# Side-chain changes in a nanobody against an Icc-related phosphoesterase

## The starting design

The starting design was a 121-residue nanobody that sat with its CDR3 loop and one framework face against an Icc-related predicted phosphoesterase from Rhizobiaceae.

Target sequence: MKLWIFSDLHLEFDPTPLPIPEADVAICAGDISTDGILPSIDWLSHIGKRMPVVFVAGNHEFYYSSVQEDLESARRQLGERPWQNVYFQENSAVAIQGVRFLGTTLWTDYRLLGSPQPSMAHAEDTMTDFKRIKYRKFPYKRFRPIDAFRMHRDAIAYLKTTKNSDWDKTVVVSHHAPSMKSIPAVYRNDPATPHFASDLEALIHELRPELWVHGHIHARADYMIGGTRVVCNPRGYPQENGVSHFDPGLVIDV

Starting binder sequence: EVQLVESGGGLVQPGGSLTLSCAASGFTVSSYGMAWYRQAPGKKRELVAGITKNGNTLYMDSVKGRFTISRDNAKNSVYLQMNSLRAEDTAVYYCARIDGNPLLDDYEIHWGQGTLVTVSS

In silico complex, binder last:
Amino acid sequence: MKLWIFSDLHLEFDPTPLPIPEADVAICAGDISTDGILPSIDWLSHIGKRMPVVFVAGNHEFYYSSVQEDLESARRQLGERPWQNVYFQENSAVAIQGVRFLGTTLWTDYRLLGSPQPSMAHAEDTMTDFKRIKYRKFPYKRFRPIDAFRMHRDAIAYLKTTKNSDWDKTVVVSHHAPSMKSIPAVYRNDPATPHFASDLEALIHELRPELWVHGHIHARADYMIGGTRVVCNPRGYPQENGVSHFDPGLVIDV
Amino acid sequence: EVQLVESGGGLVQPGGSLTLSCAASGFTVSSYGMAWYRQAPGKKRELVAGITKNGNTLYMDSVKGRFTISRDNAKNSVYLQMNSLRAEDTAVYYCARIDGNPLLDDYEIHWGQGTLVTVSS
Repeated sequence: MKLWIFSDLHLEFDPTPLPIPEADVAICAGDISTDGILPSIDWLSHIGKRMPVVFVAGNHEFYYSSVQEDLESARRQLGERPWQNVYFQENSAVAIQGVRFLGTTLWTDYRLLGSPQPSMAHAEDTMTDFKRIKYRKFPYKRFRPIDAFRMHRDAIAYLKTTKNSDWDKTVVVSHHAPSMKSIPAVYRNDPATPHFASDLEALIHELRPELWVHGHIHARADYMIGGTRVVCNPRGYPQENGVSHFDPGLVIDV
Repeated sequence: EVQLVESGGGLVQPGGSLTLSCAASGFTVSSYGMAWYRQAPGKKRELVAGITKNGNTLYMDSVKGRFTISRDNAKNSVYLQMNSLRAEDTAVYYCARIDGNPLLDDYEIHWGQGTLVTVSS
């Protein structure tokens, strides 16, 4: 099966569409647009006319909106009418041509550099996510690092339920990164780093997916954890050209 | 008020060297990420080199080994040493203060005025 992989198109800064390559399934690891999950699904539907799209929300889907209402709205609308081959996933799966695709935004547990409390405090003070995302609009609830941590715990619990499956091939799609190996070397000891990645290498050795696709970090990644390939192919922001190493036509086999 | 004033641009032959300087005022350079961007005619502005507040550096692939970003906290200044210059390095070079971490975070960019570098025989 040929997978077209991309993430972090950030249409709010660059609306230029991608050329659609020959592939069986598109994997979109989030951060397509802002102001909700549905606008990103609507945009991805033009790709859905050519091939199935597996999509997870990134943090930017929730910007100027809310986590809970956006997830509720996406689930309600997908249940009432299908978007044209766009499969939005949050702690859920879809089977396409004998391959199981697991999807979760994932978030983080803030433990990448040790104790989570200093990293949570740093993230709350400095990260745009906690300024532009509401947890809920009505009643109003602020989005805080503890909410991201709890969503991560729910994601890990979900992923663990998928062990012992009869599926020959499993692909995991997340937005946040599953390993420090995805972090550019310049940032490995930066206090912001635990907000972007968690250490899931032990979980990956338990689940043994063929492929883990993520986004969020605007640096190209392609590495192995045991028998699992981890891939990130982000467009990133326009001014990151030459350092993100985005390949608009990245197609890999699983 | 944040101000960034670049200097050191000019005409240089291929294989030559230049040092770009950026004098900052209104903030302390050691408290922020600092970067050099460039924009060639008809192209988008692109990150060339960056230095984090912790002193870690990053470079675009085409300049690695040829360009060096540095800062002098006592002079509140940032530098770009450019060696082995090529015609494709011809661009307006901008000093920038970065509020955030490029490649990781959302960030805002405070631009300098720019200084022209022309590499031509």

All structures and outcomes described here were computed rather than measured, and real binding may differ. Residues are numbered sequentially along each chain, not by an antibody scheme.

In CDR3, L103 lay against target H218, E240 and V243, L104 against target Y187, F196 and I217, and Y107 against target Y237 and E240. Hydrogen bonds tied the loop's backbone to target Y187, H218 and E240. CDR2 met target V186 and Y187, while the framework reached target D14 and the stretch from Q239 to H245.

Each design was built on, and compared with, the best one so far, called the template.

## Y59→H

Computed against the template, Y59→H was negative for binding. This CDR2 tyrosine had only grazed target V243. Histidine made no steady target contact, and binder L47 also lost touch with V243, so the tyrosine may have helped position the framework.

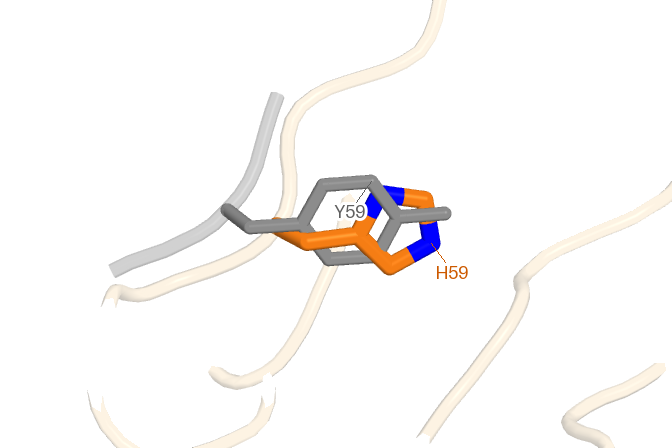
Y59→H, with the old side chain gray and the new one orange; target residues, blue in the close-ups, are here too distant to be drawn. Here and below, any dashes link polar atoms that lie close in one sampled model; the text goes by what most predictions agree on, which may be fewer bonds.

## L103→Y and D106→V

Together, L103→Y and D106→V produced much looser predicted binding than the template. L103 had held target H218 and E240 through both packing and backbone hydrogen bonds, and D106 had rested on target T128. The variant could not be placed reliably, leaving its contacts unknown and the cost of each change unresolved.

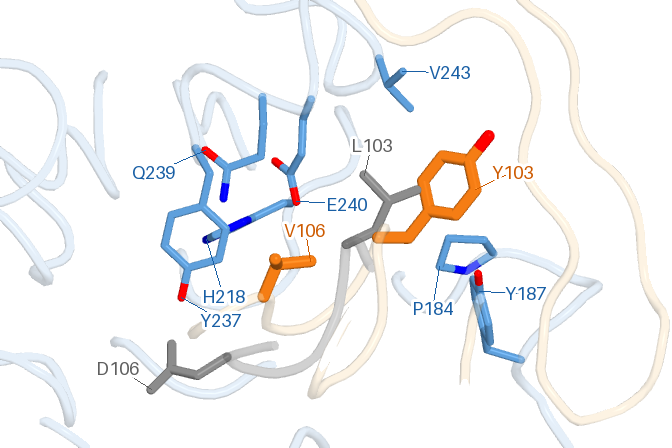
L103→Y and D106→V, with target residues including Y187, H218, E240 and V243.

## D106→F

Variant D106→F was predicted to behave as a compromised binder. Aspartate had sat against target T128, near the like charge of D129, whereas phenylalanine leaned on target F13 and R132. Binder L103 lost contact with target V243, and binder Y107 its hydrogen bond to target Q239. Any relief of repulsion was apparently outweighed by disturbance along the loop.

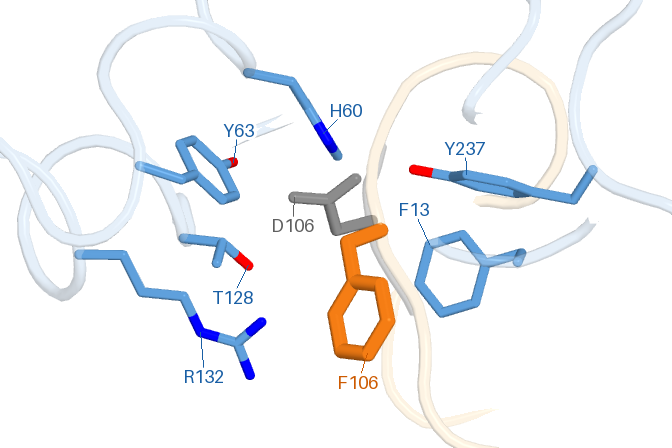
D106→F, with target residues including F13, T128 and R132.

## L58→F

Relative to the template, L58→F was strongly negative for computed binding. This CDR2 leucine had only brushed target V186 and Y187, and the variant had no dependable placement. The ring may have been too bulky, but such faint contacts did not explain so large a loss.

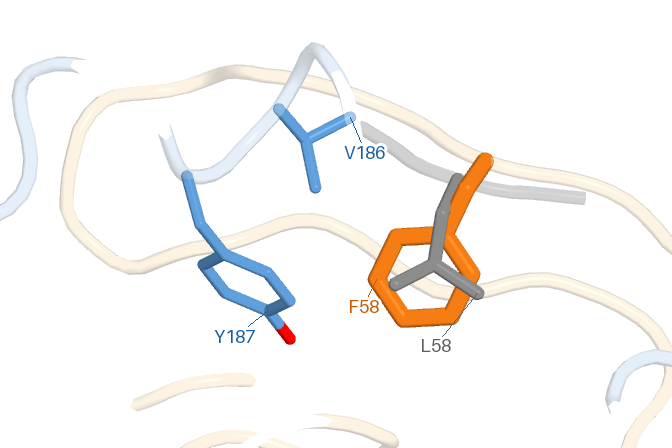
L58→F beside target V186 and Y187.

## D105→Y and D106→Q

Combining D105→Y with D106→Q produced far looser modelled binding. D105 had lightly touched target F196 and Y237, and D106 had lain against target T128. The new contacts could not be established. The loop had lost neighbouring negative charges and gained bulk, and either could have mattered.

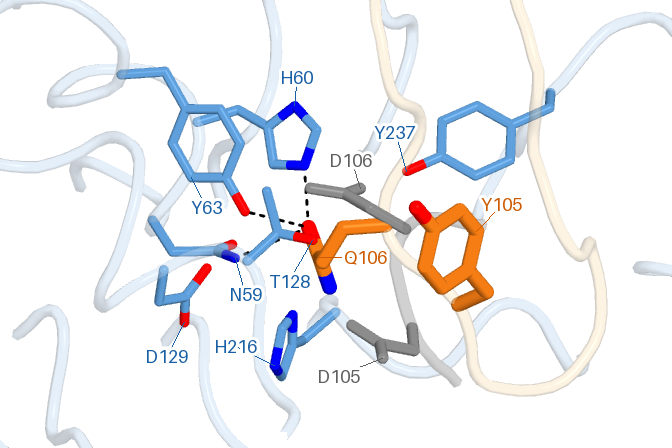
D105→Y and D106→Q, with target residues including H60, T128, D129 and Y237.

## D105→F

Variant D105→F behaved in the prediction as a severely compromised binder, with no clear position on the target. The aspartate's marginal contacts with target F196 and Y237 did not account for this. Replacing it was evidently costly even with binder D106 intact.

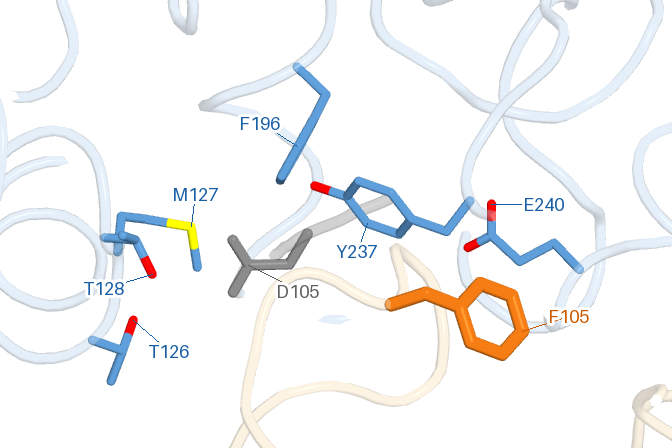
D105→F laid onto the earlier design's pose, with target residues including M127, F196 and Y237.

## D106→R

Against the template, D106→R was computed to be strongly negative for binding. Arginine might have seemed a suitable partner for target D129, which lay near the original aspartate, but no trustworthy complex emerged. Its length, or repulsion from target R132, may have been the obstacle. As phenylalanine had also fared worse, the position seemed to prefer a short acidic residue.

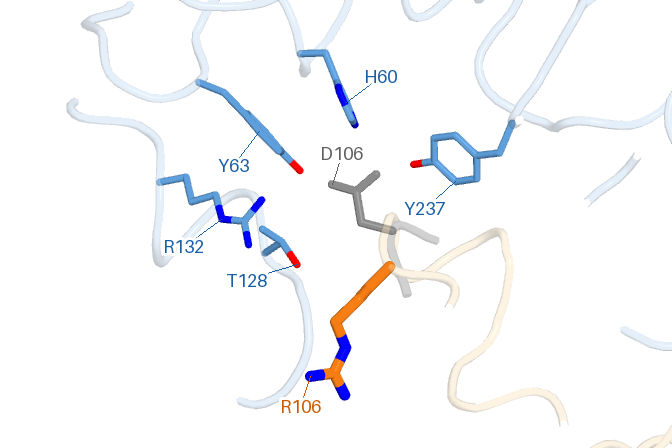
D106→R, with target residues including H60, T128 and R132.

## L104→G

L104→G in the binder produced much looser predicted binding than the template. Leucine had nestled among target Y187, F196 and I217, and without it the binder's placement became uncertain. Glycine has no side chain to cover this hydrophobic patch and makes a loop more flexible, both plausible causes of the loss.

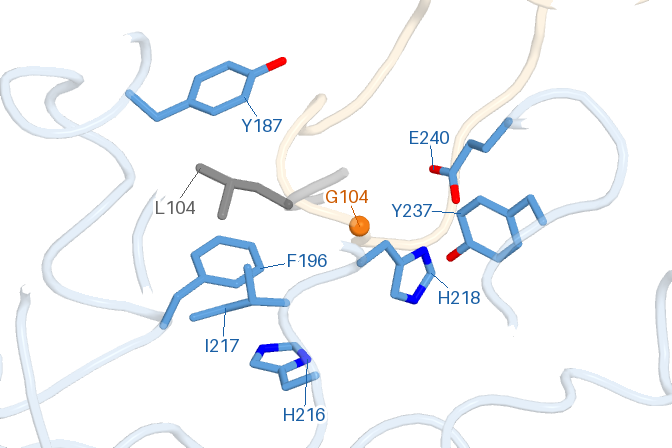
L104→G, with target residues including Y187, F196 and I217.

## L104→N and D105→L

The variant carrying L104→N and D105→L was modelled as a greatly compromised binder. Its contacts could not be read with confidence. Polar asparagine was probably a poor substitute for leucine against target Y187, F196 and I217, but the simultaneous loss of binder D105 prevented assigning the result to either change.

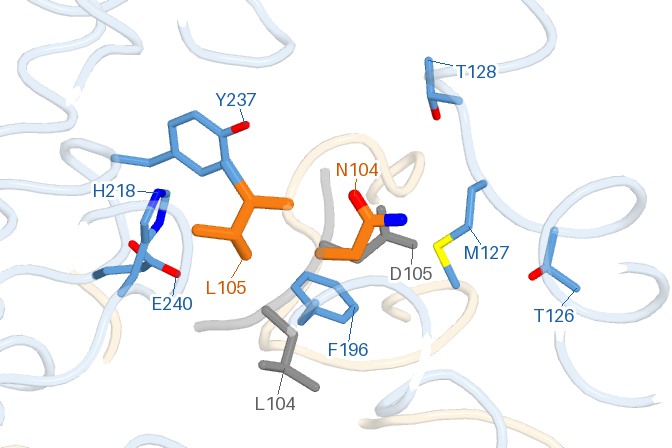
L104→N and D105→L, with target residues including M127, F196, H218 and Y237.

## D105→L

Taken alone, D105→L was strongly negative for computed binding. No reliable arrangement emerged, although binder L104 was retained. Like phenylalanine, leucine brought no benefit from the nearby rings of target F196 and Y237, suggesting that this position needed the charge or compactness of aspartate.

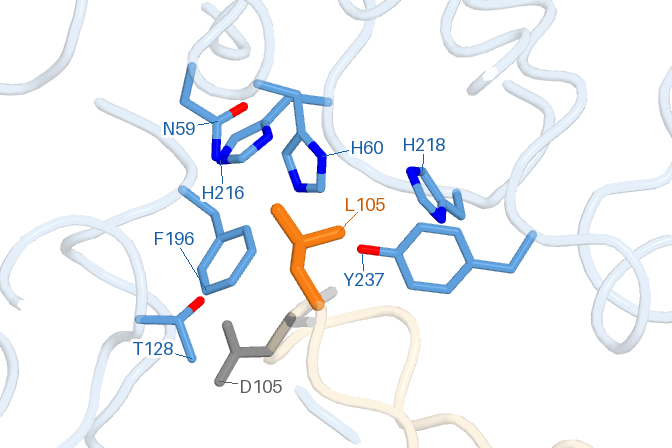
D105→L, with target residues including H60, F196, H216 and Y237.

## P102→F

Compared with the template, P102→F produced tighter predicted binding. Proline had contributed a backbone hydrogen bond to target Y187. Phenylalanine kept that bond and laid its ring against target E240 and V243. The added packing apparently outweighed the loss of binder M60's contact with target G242 and of binder Y107's hydrogen bond to target Q239. This design became the template.

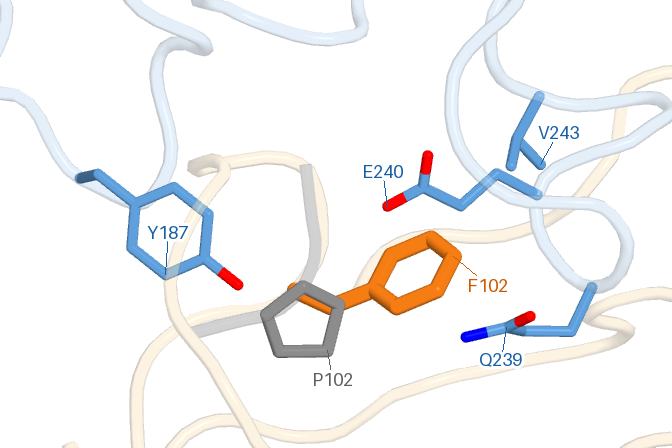
P102→F among target Y187, Q239, E240 and V243.

## L58→I

Variant L58→I was predicted to behave as a binder roughly equivalent to the template. Leucine had skimmed target V186, and isoleucine, of equal size but branched nearer the backbone, settled against it more fully. The closer contact brought no clear advantage, and the template stayed unchanged.

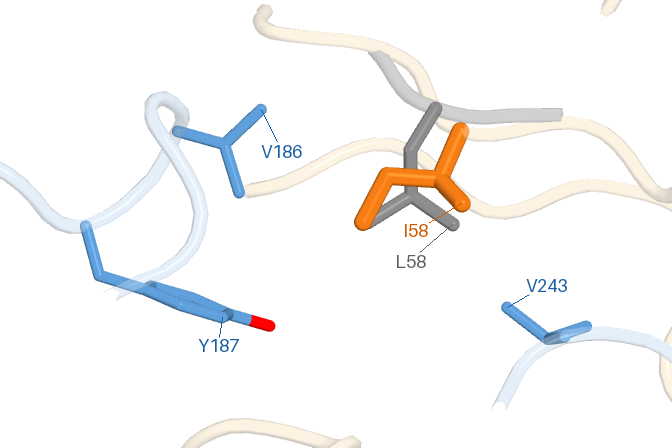
L58→I with target V186, Y187 and V243.

## D105→Y

Computed against the template, D105→Y was strongly negative for binding. In this template, which carried F102, D105 occupied a polar site, hydrogen-bonding to target N59, H60, H218 and Y237 despite the nearby acids D8, D31 and D129. Tyrosine gave up that network and lay against target M127 and F196. Together with the phenylalanine and leucine results, this suggested that hydrophobic contact could not replace a small hydrogen-bonding group here.

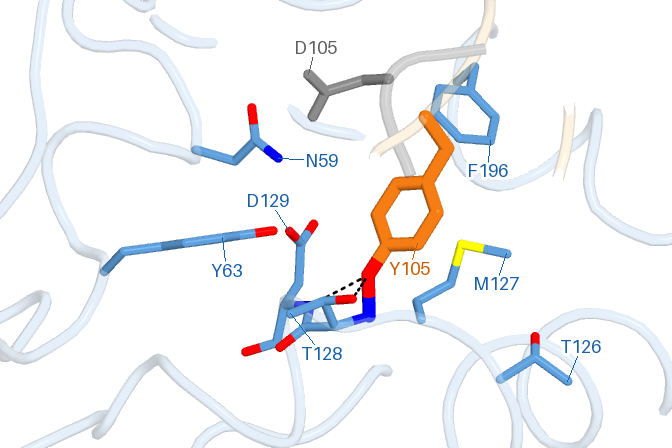
D105→Y, with target residues including N59, M127, D129 and F196.

## L103→E and Y107→Q

Introducing L103→E and Y107→Q produced far looser modelled binding. L103 had rested against target H218 and E240, while Y107 had covered target Y237 and hydrogen-bonded to E240. The variant's position was unresolved. A negative charge beside target E240 and the loss of an aromatic ring were both plausible liabilities, but neither was tested separately.

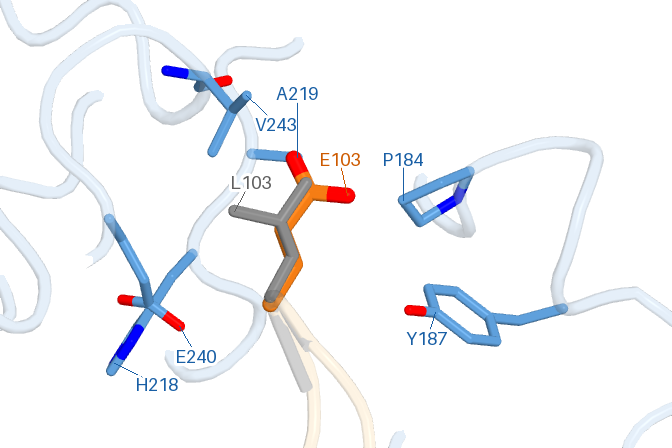
L103→E, with target residues including H218, E240 and V243.

## N56→G and L58→I

The variant with N56→G and L58→I behaved in the prediction as an improved binder. The CDR2 positions traded roles at target V186: glycine gave up most of asparagine's contact, while isoleucine sat closer than leucine had. Since L58→I alone had been neutral, the gain appeared to require N56→G, although glycine was never tried without isoleucine. It may have let the loop turn with less strain. Both changes joined F102 in the template.

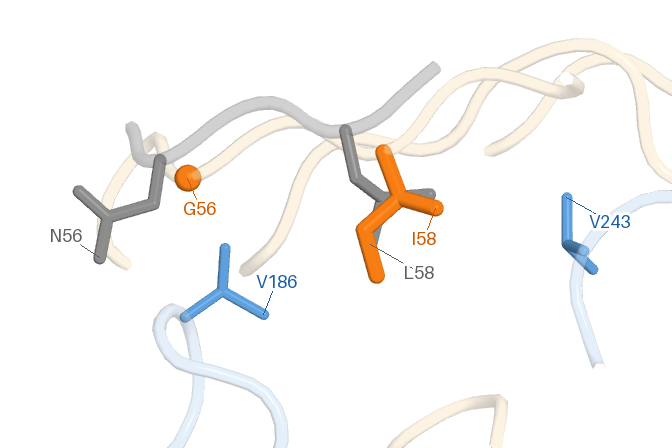
N56→G and L58→I with target V186 and V243.

## N101→Y

Relative to the template, N101→Y was positive for computed binding. Asparagine had touched target Y187 and hydrogen-bonded to target D190. Tyrosine preserved both interactions and extended across target H122, M127 and A192, probably benefiting from a broad ring that still carries a polar tip.

Elsewhere, binder Y37 gained a hydrogen bond to the backbone of target Q239, and binder F102 recovered contacts with target E240 and V243 that had lapsed in the template. Binder K44 lost its salt bridge to target D14, binder L47 its backbone bond to target Q239, and binder T52 its contact with target Y187. The change was retained.

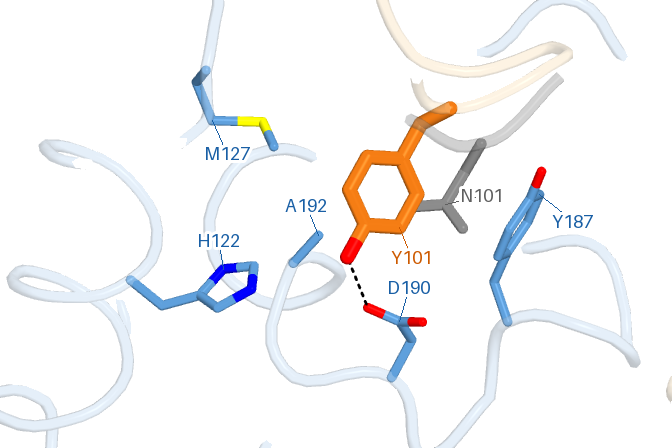
N101→Y among target H122, M127, Y187, D190 and A192.

## The design carrying N56→G, L58→I, N101→Y and P102→F

The best design overall combined these four changes and was predicted to bind far better than the starting nanobody.

Final binder sequence: EVQLVESGGGLVQPGGSLTLSCAASGFTVSSYGMAWYRQAPGKKRELVAGITKNGGTIYMDSVKGRFTISRDNAKNSVYLQMNSLRAEDTAVYYCARIDGYFLLDDYEIHWGQGTLVTVSS

Its interface was modelled with confidence. Binder D105 now hydrogen-bonded to target T128, while binder D106 bonded to target H60 and Y237 and formed a salt bridge with R132. These partners had shifted between designs, so the preference for the aspartates was better supported than their exact geometry.

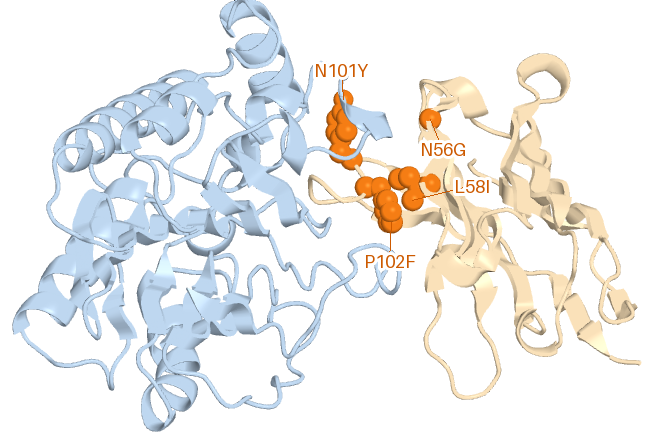
The final complex, with the target pale blue, the binder pale orange and the side chains that differ from the start as orange spheres.

## What the predictions favored

The predictions favored an interface carried by CDR3. Aromatic residues suited binder positions 101 and 102, with tyrosine reaching target H122, M127 and D190, and phenylalanine covering target E240 and V243. Position 104 called for a hydrophobic side chain against target Y187, F196 and I217. Binder L103 and Y107 also appeared worth keeping, although they were only changed in pairs of substitutions. In CDR2, glycine at 56 with isoleucine at 58 suited the surface around target V186, and tyrosine was preferred to histidine at 59. Framework Y37, L47 and D61, never varied, supported the interface at target Q239, V243 and H245.

The predictions disfavored stripping the side chain from binder position 104, placing phenylalanine at 58, or exchanging the aspartates at 105 and 106 for bulky or hydrophobic residues, or for arginine at 106. Short acidic side chains remained the best choice tried at those two positions, even where their contacts looked sparse or a like charge lay nearby.